# Substitutions in a minibinder against an MPN domain protein

The target is an MPN domain-containing protein from unclassified Chloroflexota.

Target sequence: MPDPIRAEIVAHARAEAPKEACGLIAGRDGAPVRVVRCANAHPAPVTRYVIDSREQLRAFRDMEAKGEELVAIYHSHPVTQPYPSPTDRAEAHYPEAYYVLVSLRDATPDVRAYRVLDGWVREVELA

Starting binder: SEALEIYRALRNRSFAKRHLRAFFEVLGLEVSERELEEYVEEVRRAMRRRYRPGAAAAMYFVARAGFRRGASVDEAYNAYYEAYRRVAR

Predicted structure:
């Protein structure tokens, strides 16, 4: 994952703590190029997240206009490990995208990426 | 959820056509039968690609037809769900 992309999602996670931050990562030819910060629209945002569908629609329109594609969806865990919760796994509706988690549990932010397929979670490397 | 219901239903060509027709009706836009068929094929092709980004992106593929005709995000969003409710009855 490019350093500017990592830095931006960490900054967003810190800005939103103790609420979960969330957003999208746009790319070109599979490579991350841009962060789209989103509002966490969940009524219980300290432990849950949801991105408003209208906001997602706007983001996808912007991606197409720029010749970009969705590469990843990210959210933060302000106090827990950087691993998808059971809820995160059940709500993983983008099988072709990576799921990126930012944990602020430790002083050094921990950023991990996963594929979530058919009930399986596999940690992966982003380019 | 309603978003997932629409997403699944758009895989059916007959439904996708009825939904897109209603979508343009809600937007107050006239489209020819030929234009409608072209949009239907675009949506169905996108739904079959190996990069299927789920219900939110399915909404985008339908909404894009409205954006090309000058619809706002809010108008396309509302029309997407209103069209479904008309067709699913």
């Amino acid at each position: 994952m490019p350093d500017p992309i990592r830095a931006e999602i960490v900054a967003h996670a810190r800005a939103e703590a103790p609420k979960e931050a969330c957003g999208l990562i746009a790319g070109r030819d599979g490579a991350p190029v841009r962060v789209v910060r989103c509002a966490n629209a969940h009524p219980a945002p300290v432990t849950r997240y949801v991105i408003d569908s209208r906001e997602q629609l706007r983001a996808f329109r912007d991606m197409e206009a720029k010749g970009e594609e969705l590469v990843a969806i990210y959210h933060s865990h302000p106090v827990t490990q950087p691993y998808p919760s059971p809820t995160d796994r059940a709500e993983a509706h983008y099988p072709e995208a990576y799921y990126v988690l930012v944990s602020l549990r430790d002083a050094t932010p921990d950023v991990r990426a996963y594929r979530v397929l058919d009930g399986w979670v596999r940690e992966v490397e982003l380019a | 959820s309603e978003a997932l219901e629409i997403y699944r239903a758009l895989r059916n060509r007959s439904f996708a056509k009825r939904h897109l027709r209603a979508f343009f009706e809600v937007l107050g836009l006239e489209v020819s039968e030929r234009e409608l068929e072209e949009y239907v094929e675009e949506v169905r092709r996108a739904m079959r690609r190996r990069y299927r980004p789920g219900a939110a992106a399915a909404m985008y593929f339908v909404a894009r037809a409205g954006f090309r005709r000058g619809a706002s995000v809010d108008e396309a969003y509302n029309a997407y769900y209103e069209a479904y409710r008309r067709v699913a009855r």

All structures and outcomes here are computed rather than measured, and real binding may differ.

## The binder's loop and helix 4

The first trial makes the substitution Y51R in the binder loop before helix 4. Note that it is expected to leave the complex about as stable as before. Y51 has no consistent contact with the target, and arginine only grazes target E96, forming no salt bridge despite the opposite charges. The starting binder remains the reference, the best design so far.

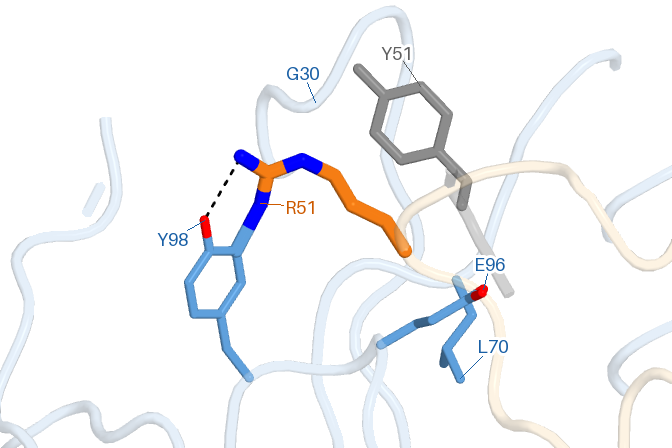
Y51R with the old binder overlaid on the new pose, showing the old side chain in gray, the new one in orange, and target G30, L70, E96 and Y98 in blue. Throughout, dashed lines are the polar contacts of just the one model drawn; the text counts only contacts that most of the models share.

Under F67W, in binder helix 4, predicted affinity hardly moves. Tryptophan lies against target L57 and R61, as phenylalanine does. The pose shifts and binder D74 gains a salt bridge to target R58, but the larger ring brings no net advantage, so F67 stays.

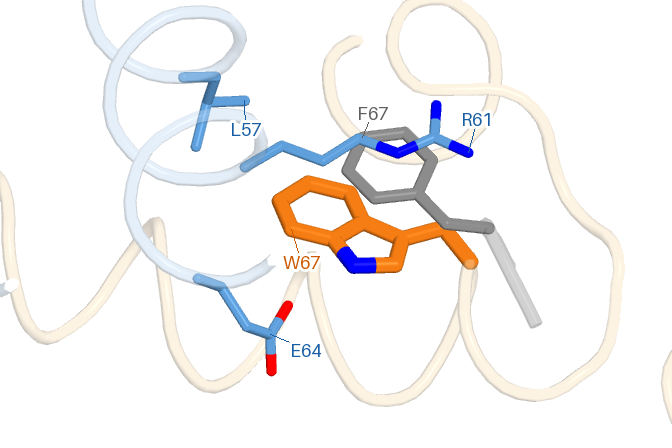
F67W with target L57, R61 and E64.

R52G, in the binder loop, is expected to leave binding much as it is. Arginine only brushes target E96, while glycine lies at the fringe of target L70, Y94, E96 and A97. Binder D74 again pairs with target R58, and again the reference is unchanged.

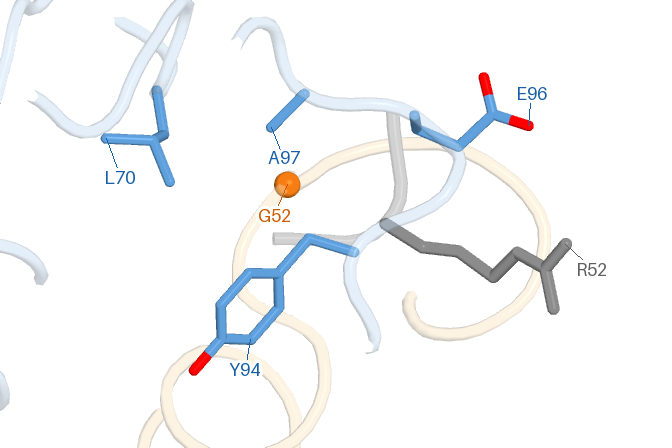
R52G with target L70, Y94, E96 and A97, the old binder overlaid on the new pose.

Following A57M, in binder helix 4, the modelled complex shows improved binding. Alanine scarcely reaches target F60, whereas methionine rests against both target F60 and Y94. A long, flexible, nonpolar side chain suits aromatic surfaces, and it probably fills space that the methyl group leaves empty. This variant becomes the reference.

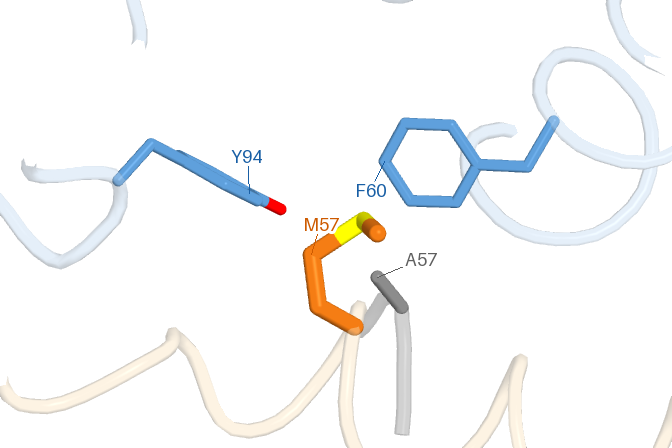
A57M with target F60 and Y94.

The next trial repeats R52G on the binder that now carries M57. Note that this time it is expected to strengthen the complex. Arginine makes glancing contact with target P95, and glycine with target P95 and E96, which does not explain the gain. Glycine may allow a loop conformation that is useful only once M57 is present. G52 joins the reference, showing that one substitution can fare differently in different backgrounds.

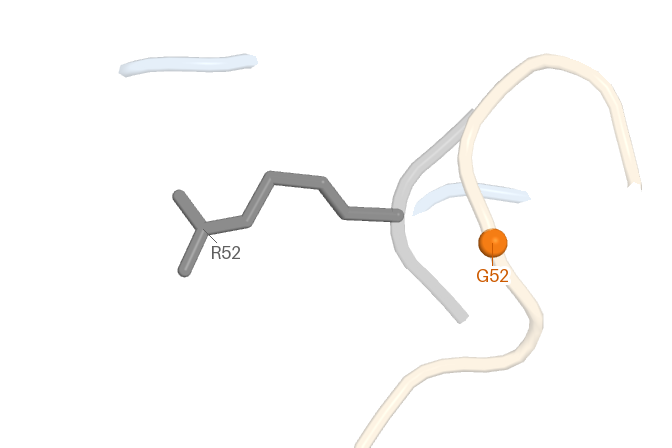
R52G, the old binder overlaid on the new pose, with no target residue close enough to draw.

Under A55P, at the start of binder helix 4, predicted affinity moves upward. Alanine only skims target H93, while the proline ring sits against it. Proline disrupts the middle of a helix but often suits the first turn, so it may both add contact and steady the backbone. P55 is carried forward.

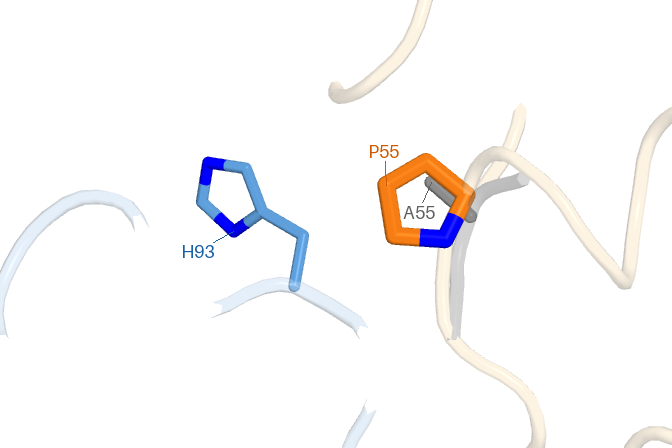
A55P with target H93.

G52E, in the binder loop, is expected to weaken binding. Contact stays marginal, moving from target P95 and E96 to target H93 and P95, and offers little explanation. With M57 present, glycine outranks both a positive and a negative residue here, which suggests that backbone freedom matters more than charge. The reference keeps G52.

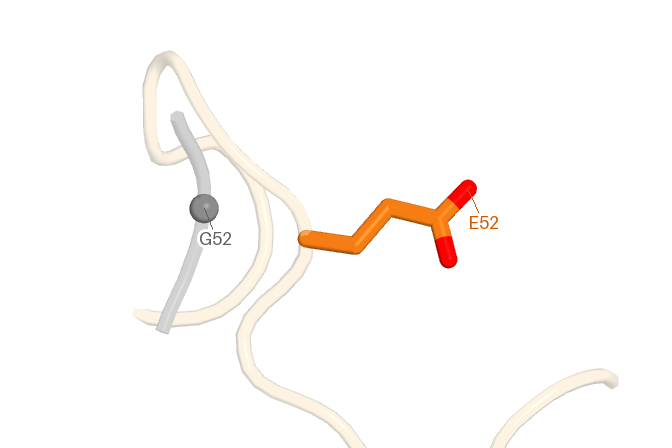
G52E, with no target residue close enough to draw.

## The target helix around L57

Following M59F, in binder helix 4, the complex shows essentially unchanged predicted binding. Methionine contacts target S53 and L57, and phenylalanine keeps only L57. Elsewhere, binder V73 gains contact with target R54 while binder F67 loses target L57. The ring seems to redistribute the packing without improving it, and M59 stays.

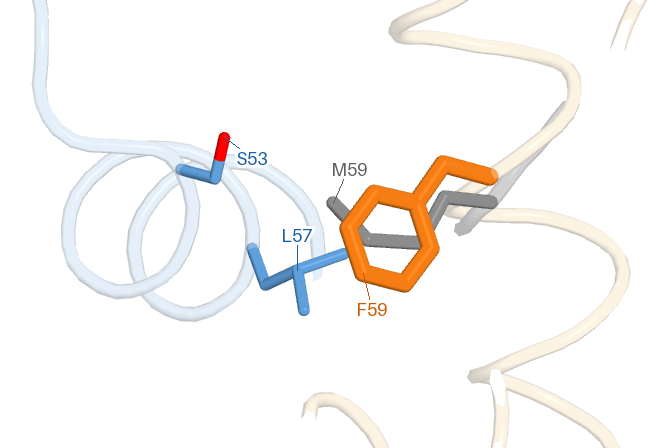
M59F with target S53 and L57.

Next is Y60I, in the same binder helix. Note that it is expected to weaken the complex greatly. Tyrosine spans target L57, F60, R61 and E64, and hydrogen-bonds to E64. Isoleucine reaches only target L57 and F60, and binder A56 also loses contact with target F60. Hydrophobicity alone appears insufficient where tyrosine offers a broad ring and a polar tip. The reference retains Y60.

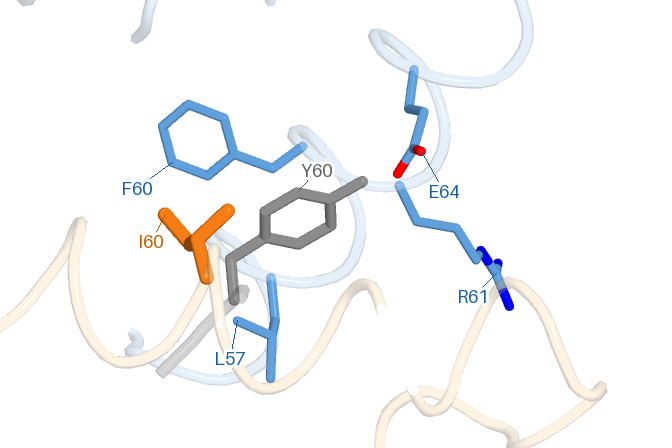
Y60I with target L57, F60, R61 and E64.

Under V73R, in binder helix 5, predicted affinity falls sharply. Valine nestles against target L57 and R58. With arginine the binder takes a different pose, and the new side chain meets target S53 instead. A long, positive residue probably cannot fit a snug site beside a leucine and an arginine. V73 is kept.

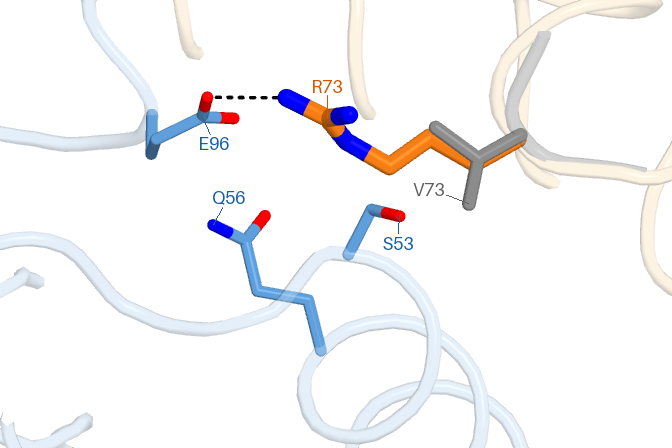
V73R with target S53, Q56 and E96, the old binder overlaid on the new pose.

## The edges of the interface

G54Y, in the binder loop, is expected to weaken binding severely. Glycine lightly touches target H93 and P95, whereas tyrosine presses against target H93 and Y94. Binder A56, D74 and Y77 also gain contacts with target Q56, R58 and L57, respectively. However, binder R49 loses its packing and salt bridge with target E96, and binder Y51 leaves target L117. The bulky ring probably displaces the loop at a cost that the new contacts cannot repay. G54 stays.

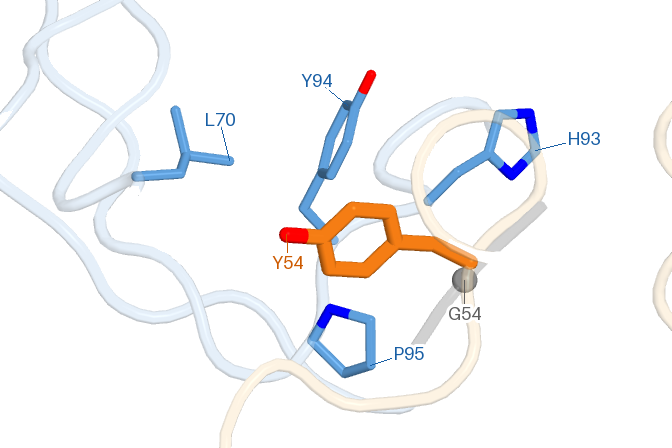
G54Y with target L70, H93, Y94 and P95.

Following A3L in binder helix 1 together with Y81F in helix 5, the computed complex shows improved binding. Neither original residue contacts the target consistently, and each replacement just reaches target S53. Binder Y77 gains a hydrogen bond to target S53 and contact with target L57, while binder D74 forms a salt bridge with target R58. The more hydrophobic pair may help seat helix 5, though neither substitution can be credited separately. Both enter the reference.

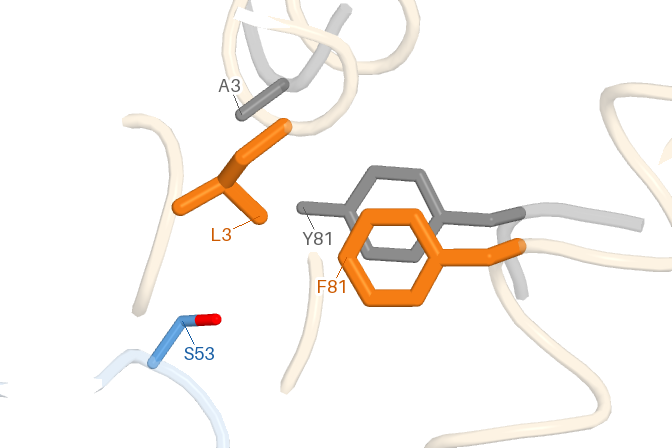
A3L and Y81F with target S53.

Y51R now returns in this newer binder. Note that it is again expected to leave the complex about as strong. By this stage Y51 lies against target P95, L117 and D118. Arginine keeps the L117 contact, gives up P95 and forms a salt bridge with D118. Charge pairing plausibly offsets the lost ring packing, and Y51 remains.

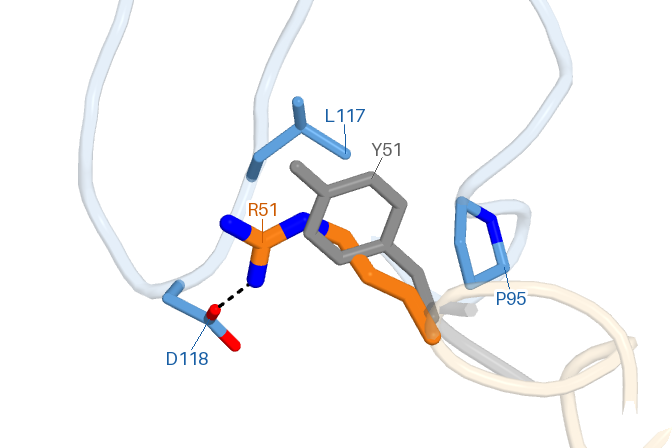
Y51R with target P95, L117 and D118.

## The binding face of helices 4 and 5

Under V73K, in binder helix 5, predicted affinity drops steeply. In the reference, valine fits against target L57, R58 and R61. The lysine variant cannot be placed reliably on the target, so its contacts are unknown. Together with V73R, this suggests that a long, positive side chain is poorly tolerated between these target arginines. The reference keeps valine.

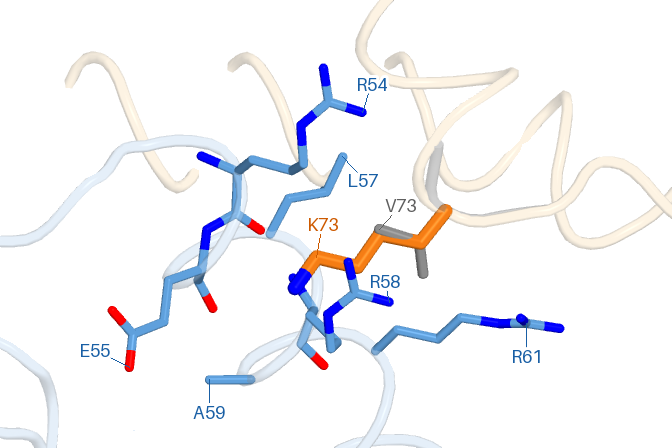
V73K overlaid on the earlier design's pose, with target R54, E55, L57, R58, A59 and R61.

A56G, in binder helix 4, is expected to weaken binding. The alanine methyl group tucks against target F60 and Y94, while glycine offers only a backbone hydrogen bond to Y94. Lost nonpolar contact and the lower helix propensity of glycine may both contribute. A56 is retained.

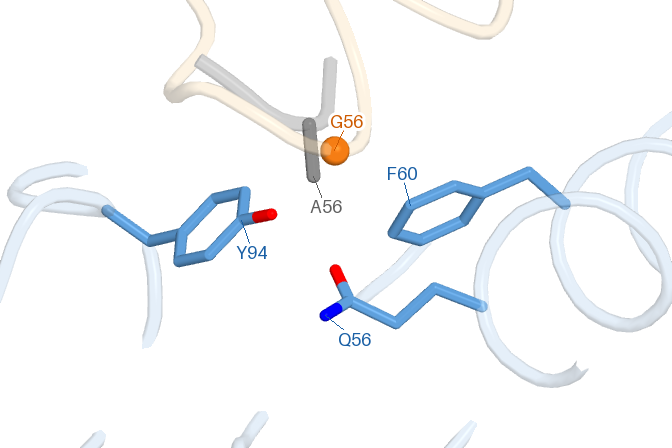
A56G with target Q56, F60 and Y94.

Following A56V, the modelled complex shows about the same binding. Valine preserves the contacts with target F60 and Y94 and extends to target Q56. Set beside glycine, this suggests that a methyl group is enough here and a little extra bulk is tolerated. Alanine stays.

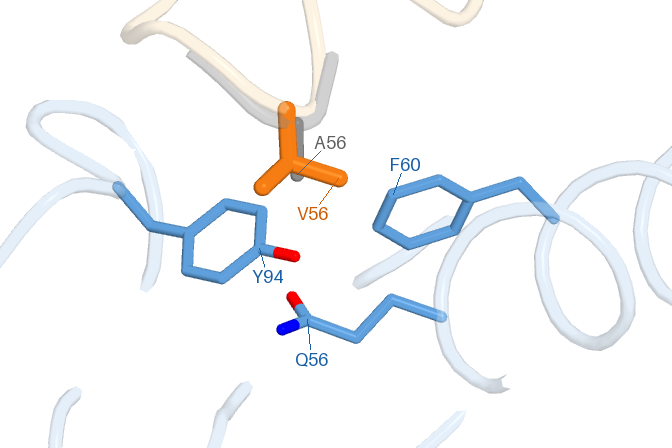
A56V with target Q56, F60 and Y94.

Consider N78D, in binder helix 5. Note that it is expected to leave the strength of the complex essentially unchanged. A hydrogen bond to target R54 becomes a salt bridge with the same residue. The added attraction may be balanced by the cost of drawing a charged group out of water. The reference keeps N78.

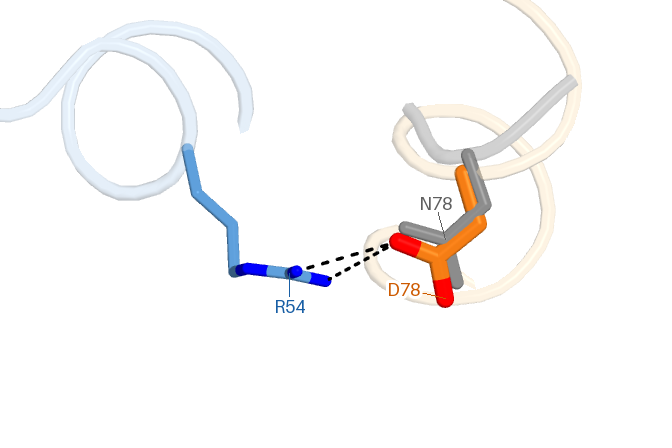
N78D with target R54.

## The whole interface

The best design in the series carries A3L, R52G, A55P, A57M and Y81F, and its predicted binding is far better than that of the start. Its interface is modelled with confidence.

Final binder: SELLEIYRALRNRSFAKRHLRAFFEVLGLEVSERELEEYVEEVRRAMRRRYGPGPAMAMYFVARAGFRRGASVDEAYNAYFEAYRRVAR

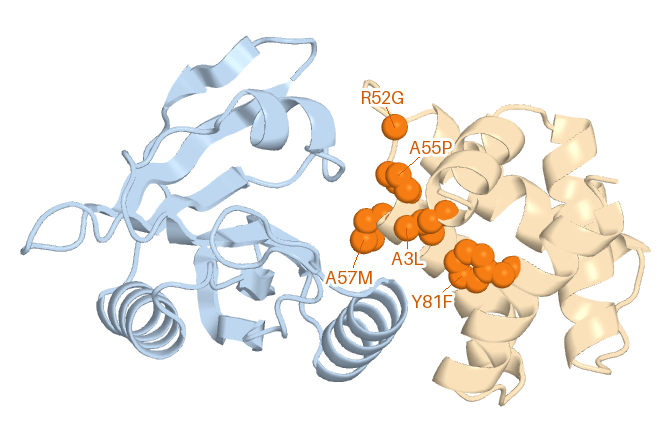
The final complex, with the target in pale blue, the binder in pale orange, and side chains that differ from the start as orange spheres.

The predictions favor a binder that covers target L57 and F60 with nonpolar side chains. The clearest preferences are for tyrosine at binder position 60, reaching target E64, and a compact nonpolar residue such as valine at 73. Binder M59, A63, F67 and Y77 complete this surface. Around it, binder R64 pairs with target E64, binder D74 with target R54 and R58, and either asparagine or aspartate at binder position 78 with target R54.

Toward target F60, H93 and Y94, the predictions favor proline at binder position 55, alanine or valine at 56, and methionine at 57. The preceding binder loop does best with glycine at 54 and, once M57 is present, at 52. It places binder R49 by target E96 and binder Y51 by target L117.

The changes to avoid are long, positive residues at binder position 73, a shorter aliphatic residue at 60, a bulky ring at 54, glutamate at 52 and loss of the side chain at 56. Larger aromatics at 59 or 67, and new salt bridges from 51 or 78, bring no predicted gain.